Nanobody design against tRNA (guanine-N(7)-)-methyltransferase

The target is tRNA (guanine-N(7)-)-methyltransferase from Alphaproteobacteria.

Target sequence: MLTKKGQLVQNTKLHGRKKTRSSGKENQRIIRDIFPNYKLKLEDIQVDLMKKNMIELEIGFGFGEHILHQAVTNPNNSFIGAEPFLGGIISLSKKIDERKLSNIKIYNGNAIDVVDTLEKNTLNKIYILFPDPWPKKRHHKRRLISRYNLDKFSNVLKKGGQLFIATDHEEYQYWILGIMSNRSDFRWICSSCDDFKSKPYEYPETKYEKKAILAGRRPVYLNFEKN

Starting nanobody, numbered sequentially along the chain: QVQLVESGGGLVQAGGSLRLSCAASGSVFNIFLMGWYRQAPGKQRELVAAIFSDGTTLYADSVKGRFTISRDNAKNTVYLQMNSLKPGDTAVYYCNLVMPEGKYFVQYWGQGTQVTVSS

Modelled complex:
Amino acid sequence: MLTKKGQLVQNTKLHGRKKTRSSGKENQRIIRDIFPNYKLKLEDIQVDLMKKNMIELEIGFGFGEHILHQAVTNPNNSFIGAEPFLGGIISLSKKIDERKLSNIKIYNGNAIDVVDTLEKNTLNKIYILFPDPWPKKRHHKRRLISRYNLDKFSNVLKKGGQLFIATDHEEYQYWILGIMSNRSDFRWICSSCDDFKSKPYEYPETKYEKKAILAGRRPVYLNFEKN
Amino acid sequence: QVQLVESGGGLVQAGGSLRLSCAASGSVFNIFLMGWYRQAPGKQRELVAAIFSDGTTLYADSVKGRFTISRDNAKNTVYLQMNSLKPGDTAVYYCNLVMPEGKYFVQYWGQGTQVTVSS
């Protein structure tokens, strides 16, 4: 199967029917000149987090709409965003720099690398918004929400820290509920009787979420607290 | 105190049907969801089906089209109609109830009812 060359690119194919994006040089400039100012280096993670009080991680931030909003509205909180998609790195780096934010660090890669590097009881909150559901049964081992990964999330979350998950995929809702019901290290937070189908007021609408609703899918929002 | 009582389990031949019932009693209010889990020997409990307060349902892929969850709100009772049963459906089936208690959703579990599907 042909994949895009070692970079994540928004184009669906690399063939003669699509033009090269007009922002190719701008993208290279952002990667070279802007992203390094906000890049999280795993070897520096303890120094970068020194004396930080409220540390939050977004896993798979996409284009960065949510983490950007959180960083703007919560300037005293520190944010780590992990995203393997280079288009997302470019997008978020540009927006952070335009606003001169100092409370976000970006990791271009698998968020589990960040989680494995963090000391236990470090994070106040983890956000997992619309993770890939991997709907084919043979791919379920690729799912981010797994027993192994939940053990890792539990380890790096402080007592009272939160794990927030959003999904619009019905079978993945079943998967998440099934896994979480067997755990004693998380409690399911209730803010109202309709809680899991209502987006918390403090969270922005994202492009993905808007597309899901317009397509007739029903997002759910699950908030858990580490014991 | 919340008490969950399951009934309707038993032995059935492959291709057969069973209907499970679970009645909730005690300090039951504002039920958020009721559901069924099952546990085969040596395995973790898995969610089979759930029905939420707004009538929304969820099913395991392995039971979609064969099992139907329903609820009688007046009796605080949930049902699981199990059709086209397979030997792989053999398990102890547990009723689950989730309701708000203060800051959290709290789970309650029944004692379980055995379902055995003979080939």

All structures and binding outcomes here are computed predictions, not laboratory measurements.

The first candidate changes the binder's T to R at position 56, where the threonine hydrogen-bonds to target K197. The result is a large predicted gain, and this becomes the baseline. The arginine only brushes target Q173, F196, K197 and V220, so its contacts do not explain the improvement.

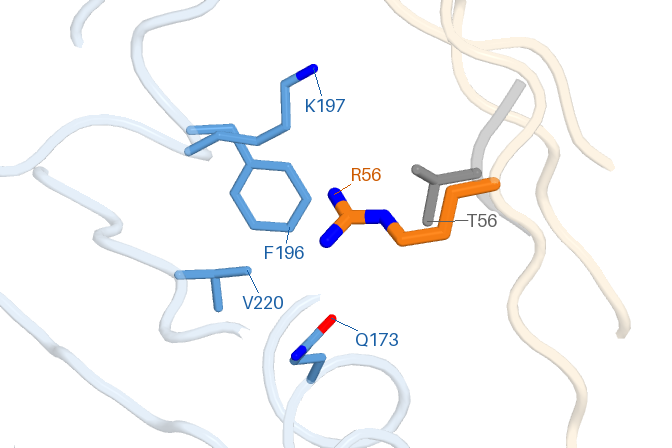
T to R at position 56 near target Q173, F196, K197 and V220, with the old side chain gray, the new one orange and the target blue. Here and below, any dashes link polar atoms that lie close in one sampled model; a bond that most other predictions lack is treated as absent in the text.

Next come L to K at position 58 and G to F at position 102. The leucine rests against target E170, Q173 and Y174, and the glycine grazes target C190. The pair ranks far lower and cannot be placed reliably on the target. Lost hydrophobic packing or a less flexible CDR3 could be responsible.

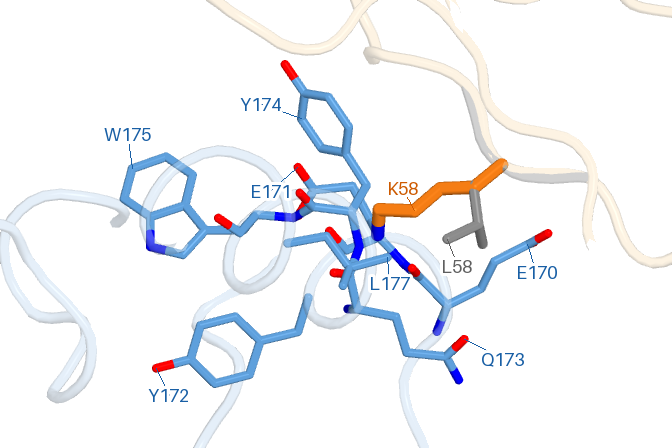
L to K at position 58, overlaid on the earlier pose beside target E170, Q173 and Y174.

Another candidate combines R to K at the lightly engaged position 56 with F to Y at position 105. Binder F105 forms a backbone hydrogen bond with target W188 and lies against W188, I189, C190 and D195. The predicted effect is negative. The tyrosine keeps most of these contacts and bonds to the target D194 backbone, but the lysine only skims target Q173. Binder Y37 and Q107 lose their hydrogen bonds to target S181, which may contribute.

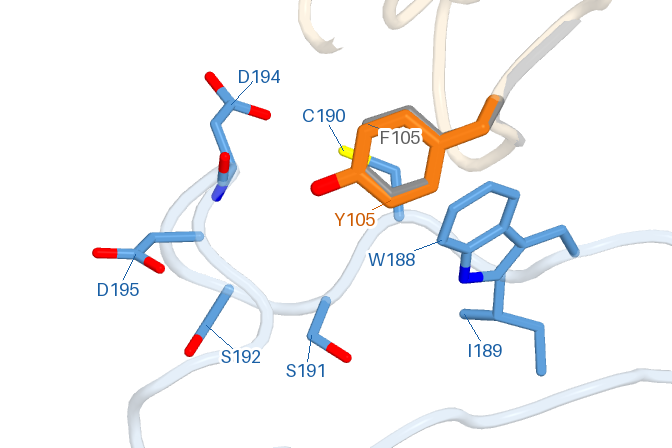
F to Y at position 105 near target W188, I189, C190 and D194.

F to N at position 32 replaces a ring touching target W188, C193 and F196, while R to T at position 56 restores the starting residue. This is a large predicted loss. The asparagine bonds to the target C193 backbone but leaves W188, and the threonine bonds to target R218. Undoing the earlier gain at position 56 could account for much of the drop.

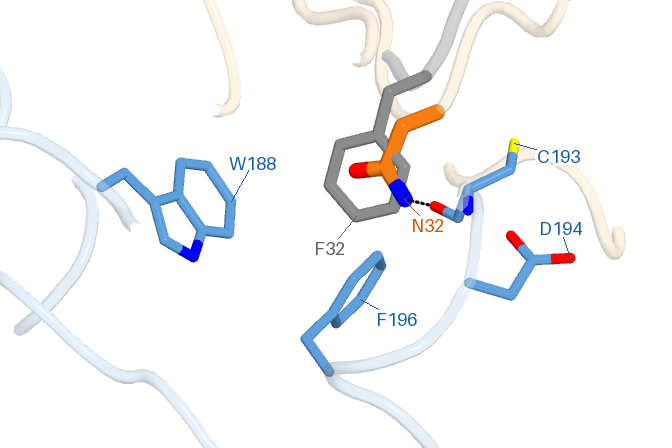
F to N at position 32 near target W188, C193 and F196.

L to V at position 33 is paired with Y to W at position 59. The leucine contacts target W188, and the tyrosine just reaches target Y174. The candidate ranks lower. The tryptophan remains peripheral, while the shorter valine has no lasting contact, suggesting a cost in lost packing.

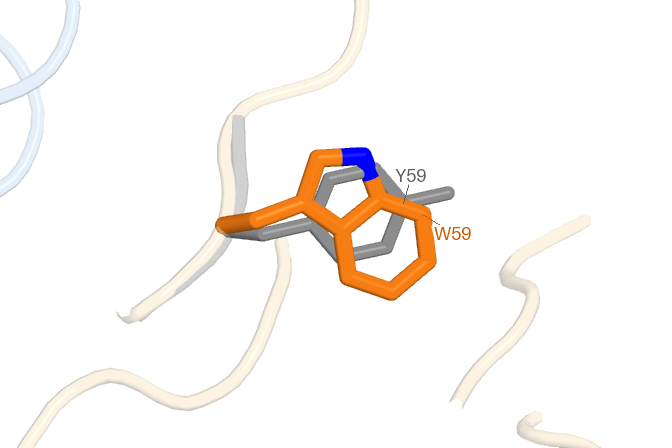
Y to W at position 59, with no target residue near enough to draw.

F to Y at position 32 and F to W at position 105 enlarge two rings that both touch target W188. Together they are predicted to be very harmful. The tyrosine retains only target F196, while the tryptophan holds target W188 and reaches C193 and F196. Framework hydrogen bonds to target S181 and Y174 disappear, perhaps because the added bulk changes how the binder sits.

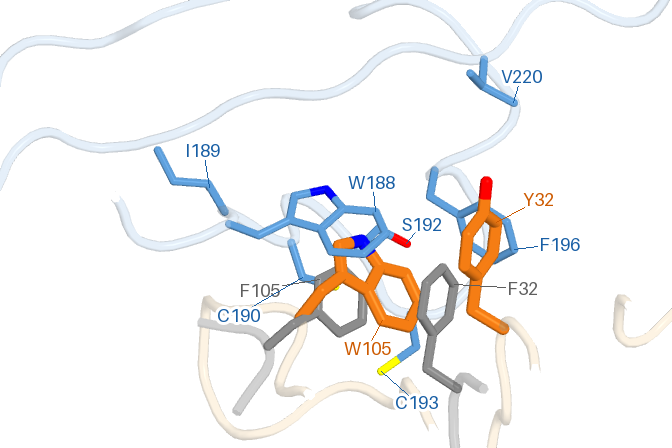
F to W at position 105 and F to Y at position 32 around target W188, C193 and F196.

P to I at position 100, which grazes target C190, comes with F to I at position 105, which lies along target W188 to C190. The predicted effect is strongly negative, and no dependable pose emerges. Two branched side chains, one replacing a rigid proline, may disturb the shape of CDR3.

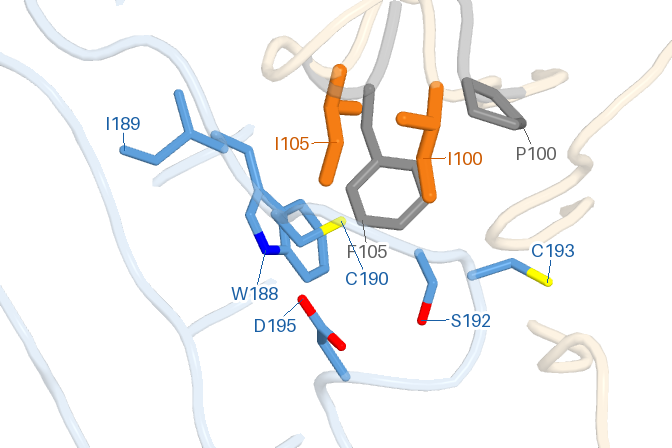
F to I at position 105 and P to I at position 100 near target W188, I189 and C190.

S to I at position 53 alters a residue with no lasting contact, and F to N at position 105 removes the ring beside target W188 to C190. The candidate ranks higher, and both substitutions enter the baseline. The asparagine keeps the backbone bond to target W188 and contact with W188 and C190, so a ring appears unnecessary here. The isoleucine finds no steady partner, though binder L47 now meets target G178. Neither substitution can be credited alone.

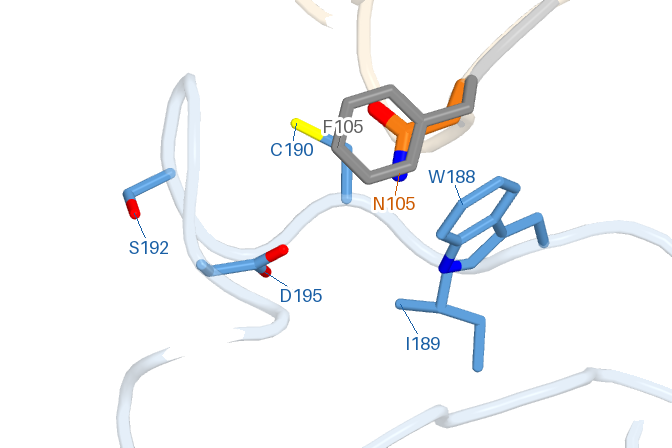
F to N at position 105 near target W188, I189 and C190.

The next pair is F to L at position 32, now against target W188 and F196, and T to Y at position 57, in faint contact with target E170. It is predicted to be harmful. The leucine keeps both partners, and the tyrosine has no stable one. The cost may lie in the hydrogen bonds that binder Y37 and R45 lose with target S181 and N182.

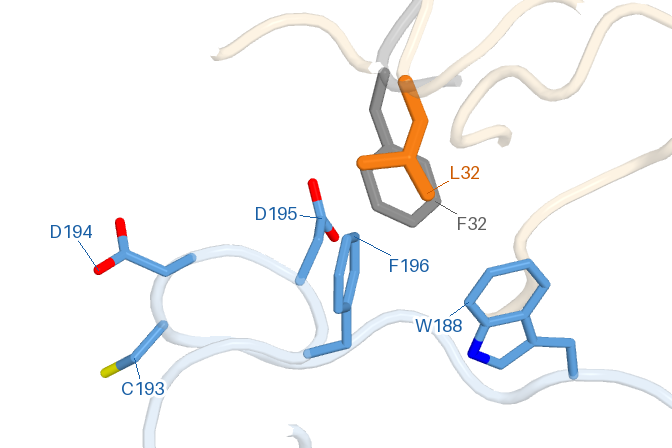
F to L at position 32 near target W188 and F196.

F to G at position 32 and Y to A at position 104 remove two rings. The first touches target W188 and F196, while the second hydrogen-bonds to target R187 and E225 and rests on them and I189. A large predicted loss follows, with no trustworthy pose. Stripping away so much contact surface is a likely cause.

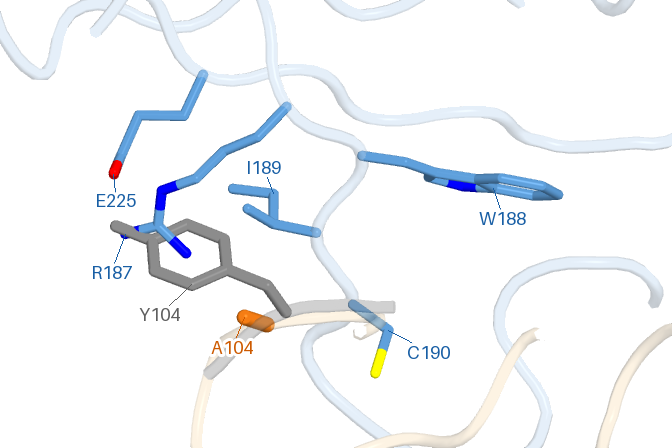
Y to A at position 104 near target R187, I189 and E225.

R to P at position 56 replaces an arginine that now lies against target R218 despite their shared charge. This single substitution ranks far lower and leaves the pose uncertain. Proline lacks arginine's reach and restricts the backbone, which may distort CDR2.

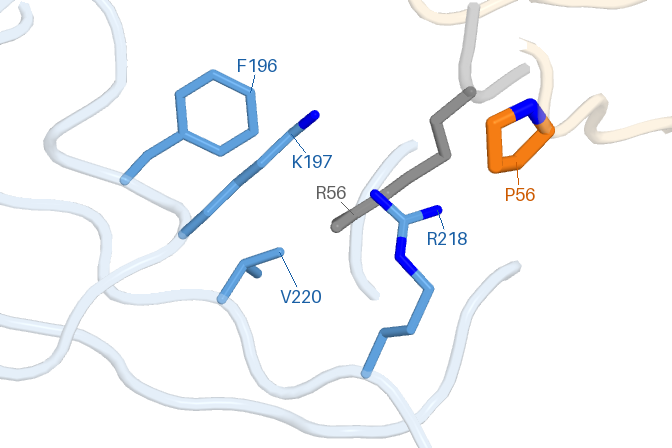
R to P at position 56 near target K197, R218 and V220.

R to G at position 56 removes that same side chain from target R218, and N to F at position 105 restores the ring beside target W188 and C190. The predicted effect is strongly negative. The phenylalanine keeps the backbone bond, but the pose moves, the glycine only brushes target Y174, and binder L33 leaves target W188. The missing arginine is a plausible cause, though it is not isolated here.

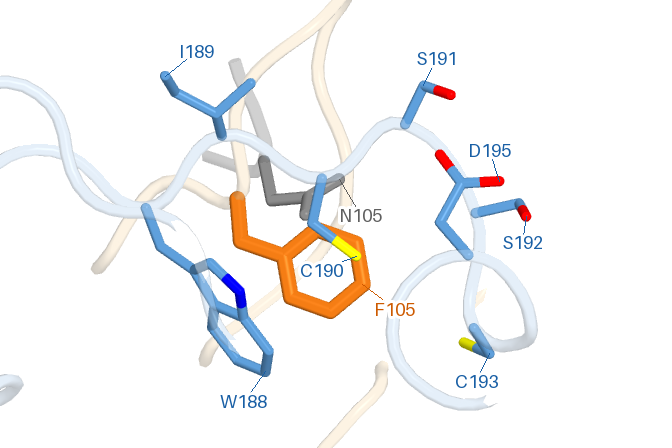
N to F at position 105 near target W188, C190, S192 and C193.

F to V at position 32 accompanies F to W at position 52. Both old rings touch target F196, and the first also touches W188. The pair is predicted to be helpful and joins the baseline. The tryptophan spreads across target L177, W188, F196 and V220 and hydrogen-bonds to Q173, while the valine meets target W188 and C193. A broad indole with a hydrogen-bond donor seems suited to this hydrophobic patch with a polar edge, and the smaller valine may make room for it. The gain comes despite the loss of binder D54's salt bridge to target K197.

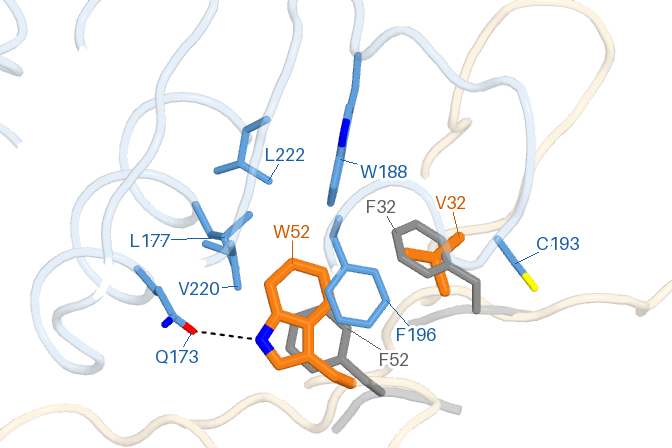
F to W at position 52 and F to V at position 32 among target Q173, L177, W188, C193 and F196.

R to Q at position 56 comes with Y to D at position 104. The arginine now bonds to the target R218 backbone, and the tyrosine spans target R187, W188, I189 and E225. The candidate ranks far lower. The glutamine still bonds to target R218, but the aspartate makes only a salt bridge with target R187, probably a poor exchange for the ring's packing and hydrogen bonds.

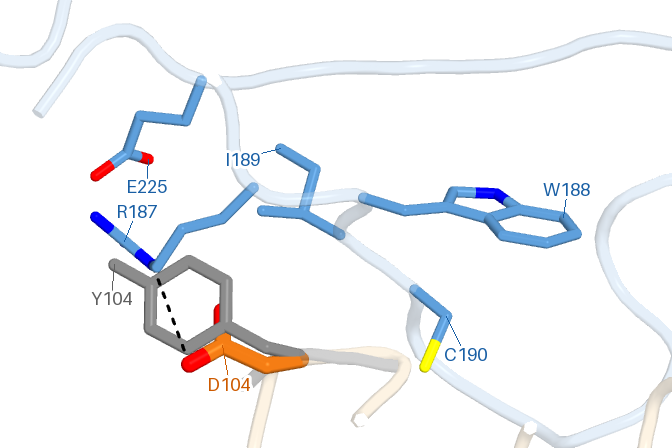
Y to D at position 104 near target R187, I189 and E225.

Y to N at position 59, at the fringe of target Y174, is combined with K to V at position 103. The lysine has a backbone bond to target C190 and a salt bridge to target E225. The pair is predicted to be harmless, ranking about level, and the baseline stays. The asparagine remains peripheral and the valine keeps the backbone bond, suggesting that the salt bridge is dispensable.

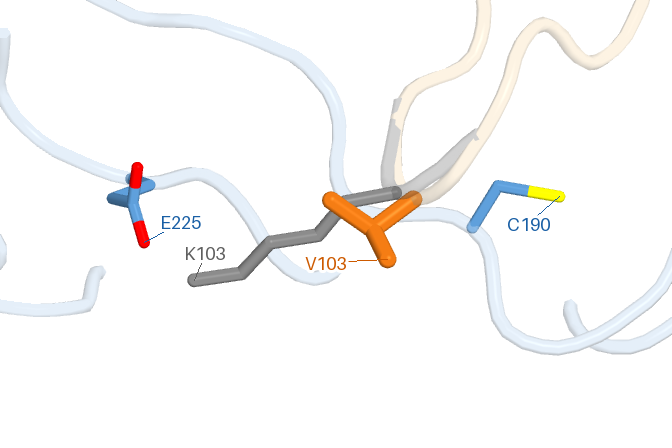
K to V at position 103 near target C190 and E225.

L to D at position 33 changes a residue that now only grazes target L177. The predicted loss is large. The aspartate bonds to target Y174 and forms a salt bridge with K197, but in a shifted pose where binder V32 leaves target W188 and C193. A charge beside this hydrophobic patch probably favors a different seating.

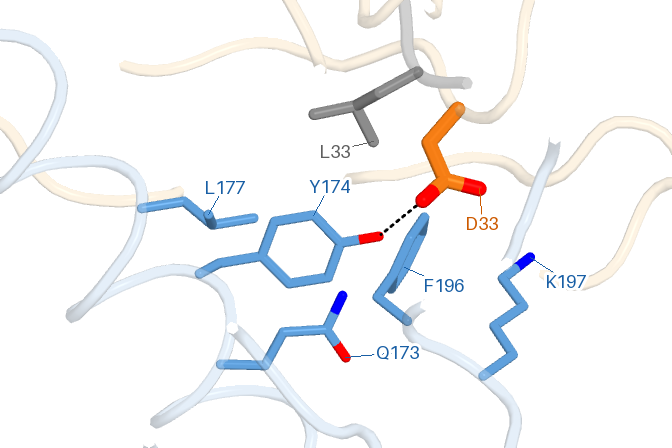
L to D at position 33 near target Y174, L177 and K197.

I to H at position 53, against target C193 and F196, is paired with Y to D at position 104, whose ring bridges target R187 and E225. The combination is predicted to be very harmful. The histidine keeps both contacts, while the aspartate again offers only a salt bridge to target R187. Both candidates with this aspartate fall sharply, which points toward the missing tyrosine without isolating it.

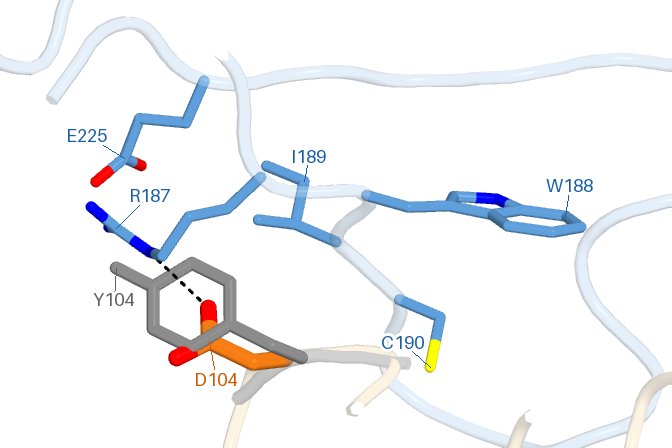
Y to D at position 104 beside target R187, W188, I189 and E225.

The best design carries V32, W52, I53, R56 and N105, and ranks far higher than the start, with a confidently predicted interface.

Final sequence: QVQLVESGGGLVQAGGSLRLSCAASGSVFNIVLMGWYRQAPGKQRELVAAIWIDGRTLYADSVKGRFTISRDNAKNTVYLQMNSLKPGDTAVYYCNLVMPEGKYNVQYWGQGTQVTVSS

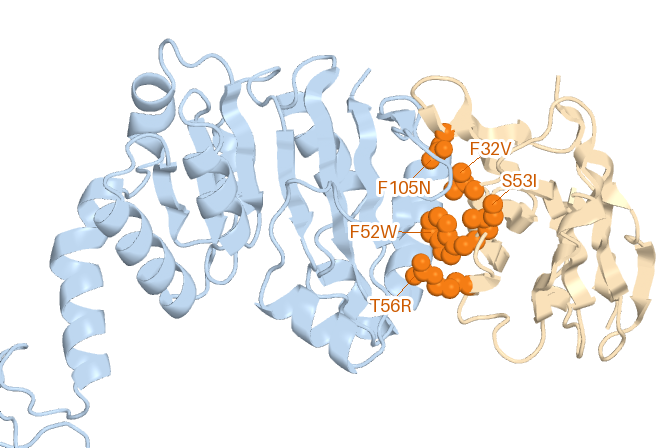
The final complex, with the target pale blue, the binder pale orange and side chains that differ from the start as orange spheres.

The predictions favor hydrophobic cover over target L177, W188, C193 and F196, supplied by a large aromatic at binder position 52 together with aliphatic residues at 32 and 53. They favor arginine at binder position 56, the only gain traced to one substitution, although its reason remains unclear. In CDR3 they favor tyrosine at 104 across target R187 and E225, flanked by backbone bonds from 103 and 105 to target C190 and W188. Lysine or valine serves at 103, and compact asparagine at 105. The best design also keeps binder L47 and L58 against target Y174, and binder Y37 and Q107 bonded to target S181.

The predictions argue directly against aspartate at binder position 33 and proline at 56. From paired substitutions only, they also discourage removing the ring at 104, placing larger rings at 32 and 105, putting lysine at 58, and replacing the loop's P100 or G102. A new salt bridge is not expected to make up for lost packing at this site.